Student: The target is the cytotoxic translational repressor of a toxin-antitoxin stability system from Micrococcales.

Target sequence: MAARARLRLTSLPGFDTDVYALPSPEARKMALDMLVLVRDGKVRGVALGEHVQTGDLSDCYKLYFDPDGSSKPRFRLVYRYTPDEVQAVALEAVAVGLRSQLDVYLRAAKRLGRS

Starting minibinder sequence: NLSEDEYDKDAPPRVIVSDGKEYIIRAYPSKTATVLRDGKVVLKSDKKGEKVVAEFPNLTITLELNVSDDPNYKFYAIVRFVLDGVSYKTEIEN

This is the structural model for those sequences.
Amino acid sequence: MAARARLRLTSLPGFDTDVYALPSPEARKMALDMLVLVRDGKVRGVALGEHVQTGDLSDCYKLYFDPDGSSKPRFRLVYRYTPDEVQAVALEAVAVGLRSQLDVYLRAAKRLGRS
Amino acid sequence: NLSEDEYDKDAPPRVIVSDGKEYIIRAYPSKTATVLRDGKVVLKSDKKGEKVVAEFPNLTITLELNVSDDPNYKFYAIVRFVLDGVSYKTEIEN
Repeated sequence: MAARARLRLTSLPGFDTDVYALPSPEARKMALDMLVLVRDGKVRGVALGEHVQTGDLSDCYKLYFDPDGSSKPRFRLVYRYTPDEVQAVALEAVAVGLRSQLDVYLRAAKRLGRS
Repeated sequence: NLSEDEYDKDAPPRVIVSDGKEYIIRAYPSKTATVLRDGKVVLKSDKKGEKVVAEFPNLTITLELNVSDDPNYKFYAIVRFVLDGVSYKTEIEN
């Protein structure tokens, strides 16, 4: 068996702060665990698009998560493949936080220079 | 304000991969949700508040359909899965 080369896991500046701002150690751990699942091709998020409010996030994906057993997942993770999905060598964590309006999307757009 | 849902035009199905198989999780305009494996429905939720479970090797998937009585509200399903003994929770929307 030849193991497929795994994508590297990288992050944009500010992503660490996002993770530490999550409200519990369980939420912080699951944010990283979900990134690992996506990096390994075990879970796939939903592609984002372009909007006047945020600019172009069409190279990014979102995924909802929550460590709690409550009903609706509270957290949103935004990530992308670098340099792109076809020639990907890394999975890049862009932003994470509470699912509140567009907050995480706006943060992602700012970090990527799209706003 | 743009709602978070306006971001997801043509949202693709959620995919979980286990033991070399793809489990495709979809939410439909009919306010139902399914899991497909090898092109066949292996789990379906079609009633508000219904929690349905399917067990596969190294993967357990639970769907719980959440449907608003407001006809203008986007519906969703909570997806829980246990993959290789670790529990996760996410959701799908239509």

All structures and binding changes here are computed predictions, not measurements.

Would a variant with alanine in place of the binder's Val17 bind less well than the starting design?

Tutor: Yes, it is predicted to bind less well. Alanine shortens a side chain on the first strand and generally suits strands less than valine does. That may matter, but neither design has a reliable placement on the target.

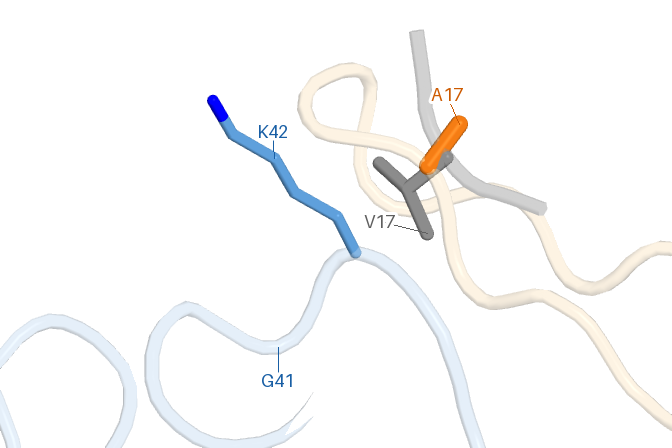
Alanine (orange) in place of binder Val17 (gray), with target Gly41 and Lys42 in blue. In every panel, a dashed line is a polar contact in that particular model; the discussion ignores those that don't recur across predictions.

Student: Is the binder improved by aspartate in place of Tyr7?

Tutor: It appears not; predicted binding hardly changes. This loop position trades an aromatic ring for a small acid, and the binding mode stays uncertain.

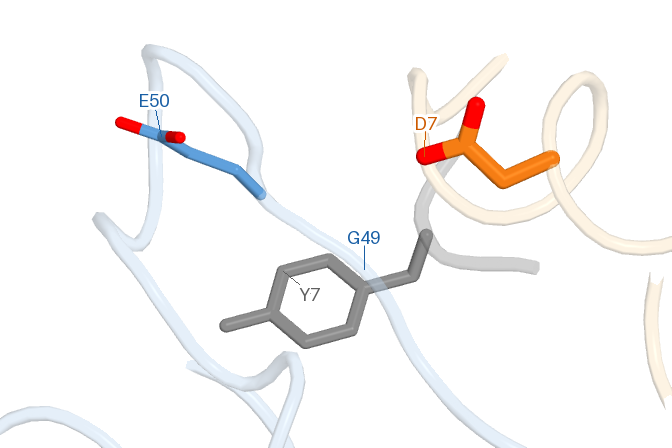
Aspartate in place of binder Tyr7, with target Gly49 and Glu50.

Student: Assess whether valine in place of Tyr88 damages binding.

Tutor: It does; modelled binding suffers. Valine suits a strand but offers less surface than tyrosine here on the eighth strand. Without a dependable complex, I can't name a lost contact.

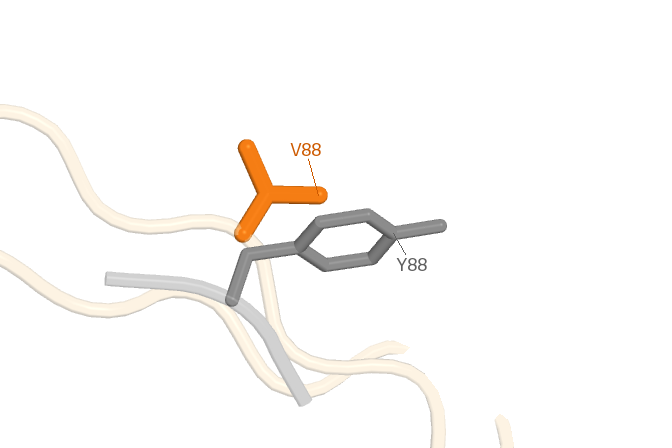
Valine in place of binder Tyr88, with no target residue near enough to draw.

Student: Would isoleucine in place of Thr90 make it bind less well?

Tutor: Yes, weaker binding is expected. This eighth-strand position stays branched but loses its hydroxyl. A hydrogen-bonding group may be useful there, though the docking is too uncertain to tell.

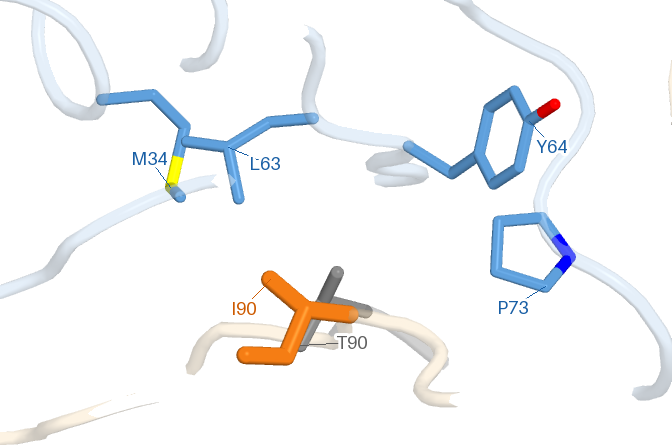
Isoleucine in place of binder Thr90, with target Met34, Leu63, Tyr64 and Pro73.

Student: Does aspartate in place of Glu4 improve the binder?

Tutor: Apparently not; computed binding is about the same. The loop keeps its negative charge on a shorter side chain, a conservative replacement that leaves the placement unresolved.

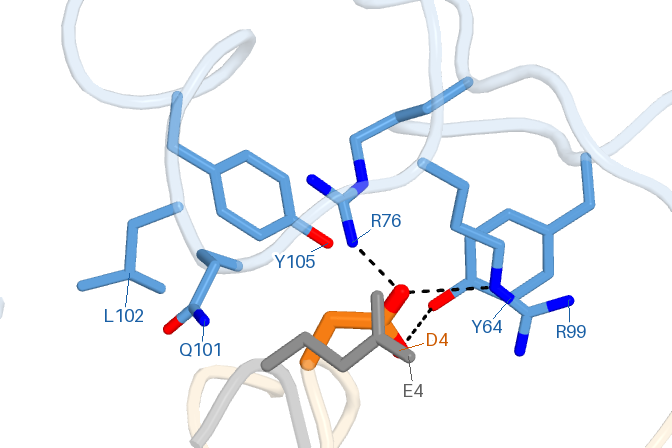
Aspartate in place of binder Glu4, with target Tyr64, Arg76, Arg99 and Tyr105.

Student: Does alanine in place of Arg80 damage binding?

Tutor: It does, according to the prediction. The seventh strand gives up a long, positively charged hydrogen-bond donor, but neither structure is certain enough to identify a partner.

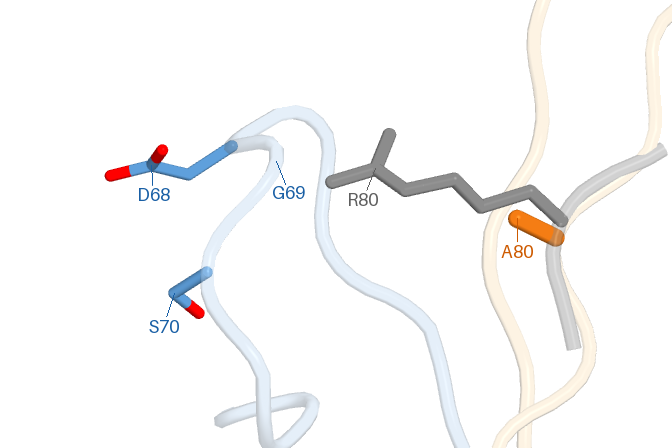
Alanine in place of binder Arg80, with target Asp68, Gly69 and Ser70.

Student: Would glutamate in place of Leu83 weaken binding?

Tutor: Yes, predicted binding is weaker. An acid replaces a hydrophobic side chain on the seventh strand, so nonpolar character may matter here. No trustworthy contacts are available to check that.

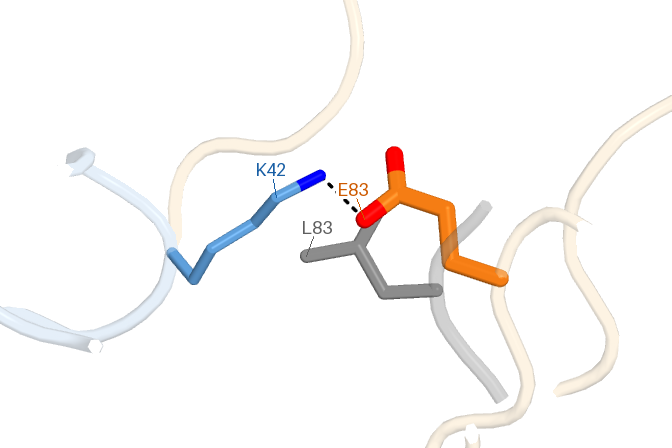
Glutamate in place of binder Leu83, with target Lys42.

Student: Is the binder improved by leucine in place of Val17?

Tutor: It appears not; modelled binding worsens, with the docking still unsettled. Since smaller alanine and larger leucine both lose, the first strand may prefer valine's size and its branching close to the backbone.

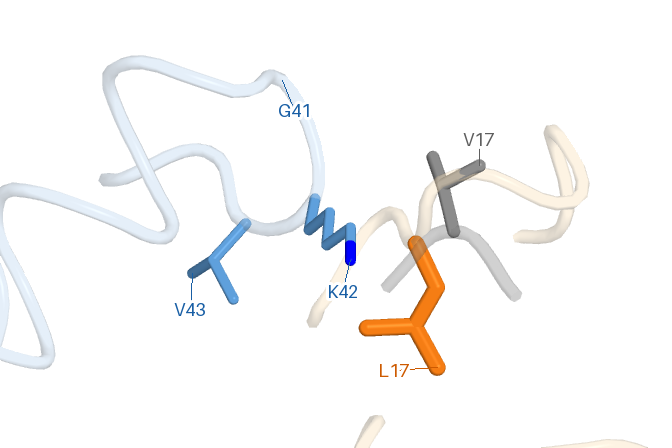
Leucine in place of binder Val17, with target Gly41, Lys42 and Val43.

Student: Assess whether arginine in place of Tyr76 harms binding.

Tutor: It does; computed binding falls. A flexible cation replaces an aromatic ring on the seventh strand, but the interface is too poorly defined to explain the loss.

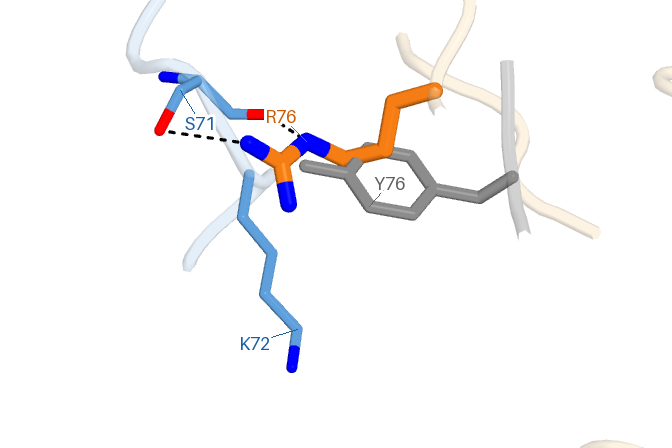
Arginine in place of binder Tyr76, with target Ser71 and Lys72.

Student: Would a variant with asparagine in place of Val17 and valine in place of Glu91 bind less well?

Tutor: Yes, it is predicted to, so the starting design remains the current lead. The first strand gains a polar group and the eighth loses a charge, with no convincing placement. This fits a preference for Val17, but either replacement could be responsible.

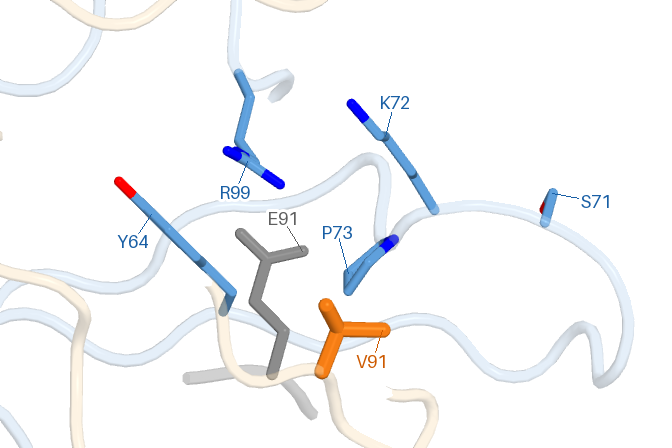
Valine in place of binder Glu91, with target Tyr64, Lys72, Pro73 and Arg99.

Student: Is the binder improved by threonine in place of Lys89?

Tutor: It appears so, by a large predicted margin, and this becomes the current lead. The binder now settles into a defined position. Thr89, on the eighth strand, forms a backbone-to-backbone hydrogen bond with target Asp66 and rests against target Gly69. Lysine has the same backbone groups, so I infer that compact, strand-favoring threonine helps the strand lie close to this target loop.

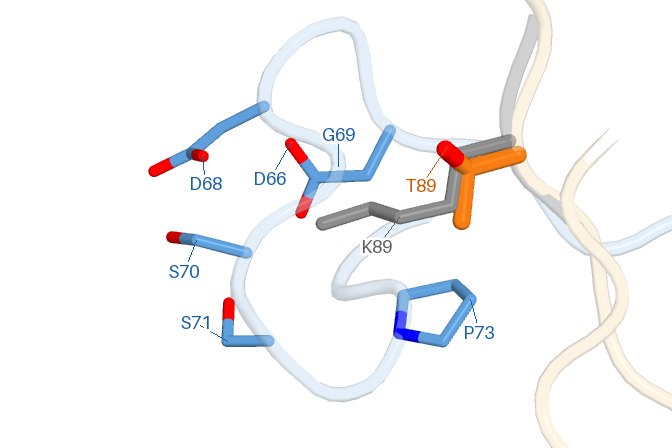
Threonine in place of binder Lys89, with target Asp66, Asp68, Gly69 and Ser70.

Student: Assess whether glutamate in place of Val67, together with methionine in place of Glu91, damages binding.

Tutor: It doesn't; predicted binding improves, and both join Thr89 in the current lead. Binder position 67, on the sixth strand, has no lasting target contact either way. On the eighth strand, Glu91 lies against target Tyr64, Lys72 and Pro73 and forms salt bridges with Lys72 and Arg99. Met91 gives up those bridges but nestles against all of these residues, whose rings and long carbon chains plausibly suit a flexible nonpolar partner.

The binder also shifts. Its Asp69 gains a salt bridge to target Lys72, while its Glu4, Asp5 and Tyr7 lose contacts with target Tyr105, Tyr64 and His51, respectively. Neither replacement can take the credit alone.

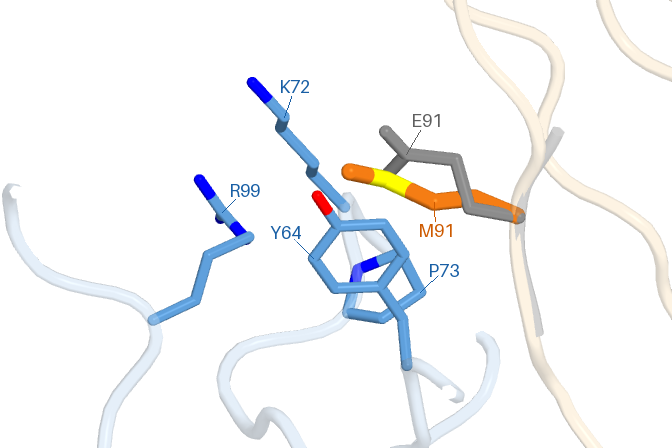
Methionine in place of binder Glu91, with target Tyr64, Lys72, Pro73 and Arg99.

Student: Would a variant with tyrosine in place of Pro13 and aspartate in place of Leu83 bind less well than the current lead?

Tutor: Yes, far less well in the prediction. In the binder's loop, Pro13 only grazes target Gly45, whereas Tyr13 lies against target Val43, Gly45, Val46 and Leu63. But Asp83 loses leucine's contact with target Lys42, and the binder moves. Although its Tyr7 gains contacts, its Val15 and Val17 lose their backbone hydrogen bonds to target Arg44 and Lys42. Losing that strand pairing probably outweighs the new packing, whichever replacement causes it.

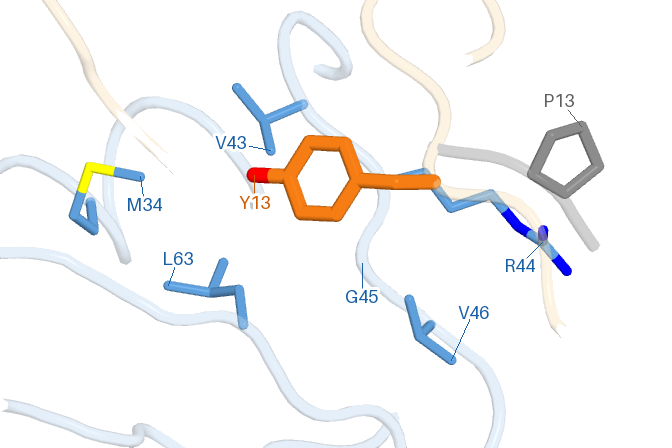
Tyrosine in place of binder Pro13, with target Val43, Gly45, Val46 and Leu63.

Student: Is the current lead improved by isoleucine in place of Glu4 and leucine in place of Arg80?

Tutor: It appears not; computed binding worsens. Glu4 has no persistent partner, and Ile4 only brushes target Arg76. Leu80 cannot reproduce arginine's hydrogen bond to the backbone of target Gly69. The binder shifts too, gaining packing through its Tyr7 and Ala11 while its Tyr88 leaves target Met30. The missing hydrogen bond is a plausible cause, given that alanine at position 80 also does worse.

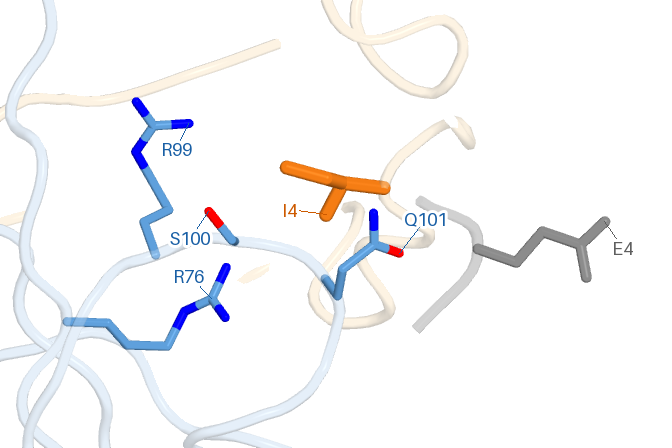
Isoleucine in place of binder Glu4, with target Arg76, Arg99, Ser100 and Gln101.

Student: Assess whether glutamate in place of Val15, with threonine in place of Arg80, damages binding.

Tutor: It does; predicted binding suffers greatly. On the first strand, Glu15 keeps the backbone hydrogen bond to target Arg44 and trades valine's packing there for a salt bridge. Thr80 scarcely reaches target Gly69, losing that hydrogen bond. Binder Val17 stops packing against target Lys42, and binder Asp69 loses its bridge to target Lys72, though binder Tyr7 and Tyr73 gain contacts. A new charge pair evidently doesn't guarantee a gain, but I can't divide the blame between the replacements.

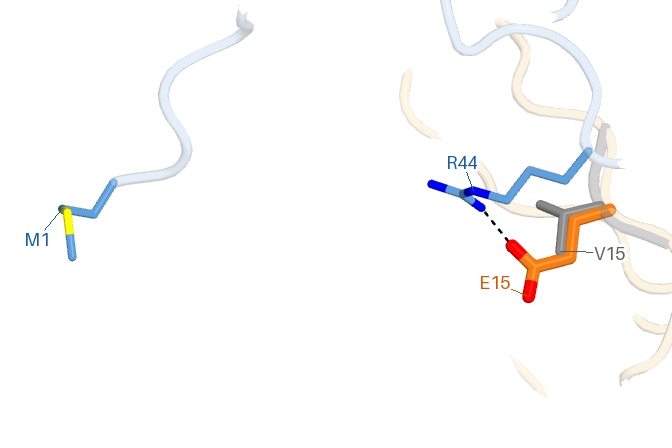
Glutamate in place of binder Val15, with target Met1 and Arg44.

Student: Would leucine in place of Arg14 make the current lead bind less well?

Tutor: No, it is expected to bind better, and the replacement is kept. Arg14, on the first strand, rests against target Leu63, while Leu14 makes only light contact with target Val43, Arg44, Gly45, Val46 and Leu63. Binder Glu22 also gains a salt bridge to target Arg44. Such light packing hardly explains the gain; removing a positive charge near Arg44 and a largely nonpolar patch may help.

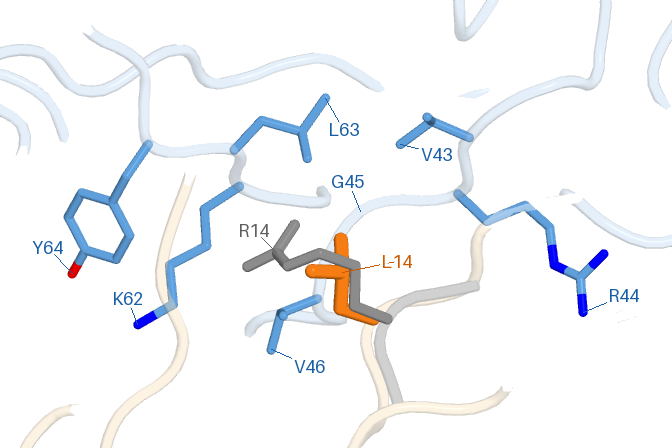
Leucine in place of binder Arg14, with target Val43, Arg44, Gly45, Val46 and Leu63.

Student: Which design is best overall?

Tutor: The one carrying Leu14, Glu67, Thr89 and Met91. It is predicted to bind far better than the start, with a confidently modelled interface.

Final sequence: NLSEDEYDKDAPPLVIVSDGKEYIIRAYPSKTATVLRDGKVVLKSDKKGEKVVAEFPNLTITLELNESDDPNYKFYAIVRFVLDGVSYTTMIEN

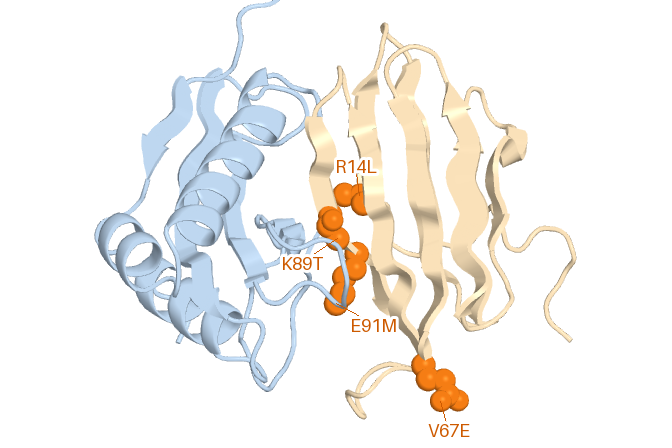
The whole final complex, with the target pale blue, the binder pale orange and side chains that differ from the start as orange spheres.

Student: What does this target want from a binder?

Tutor: The predictions favor strand pairing, with binder Val15 and Val17 hydrogen-bonded to the backbone of target Arg44 and Lys42. Binder Glu22 and Asp84 form salt bridges with those same residues, and leucine is preferred to arginine at binder position 14.

Beside target Gly69, they favor compact threonine at binder position 89, the clearest single gain, and the long hydrogen-bond donor Arg80. Binder Tyr76, Ile78 and Met91 supply aromatic and nonpolar surface around target Lys72, while binder Asp69 pairs with its charge, though Met91's benefit is seen only alongside Glu67. Binder Thr90 and Glu93 hydrogen-bond to target Tyr64, binder Phe81 and Tyr88 cover target Leu37, and binder Leu83 lies against target Lys42.

The predictions argue against lysine at binder position 89, shortening Arg80, an acid at 83, removing the rings at 76 and 88 or the hydroxyl at 90, and trading Val17 for alanine or leucine. They also disfavor extra packing that comes at the cost of the backbone pairing.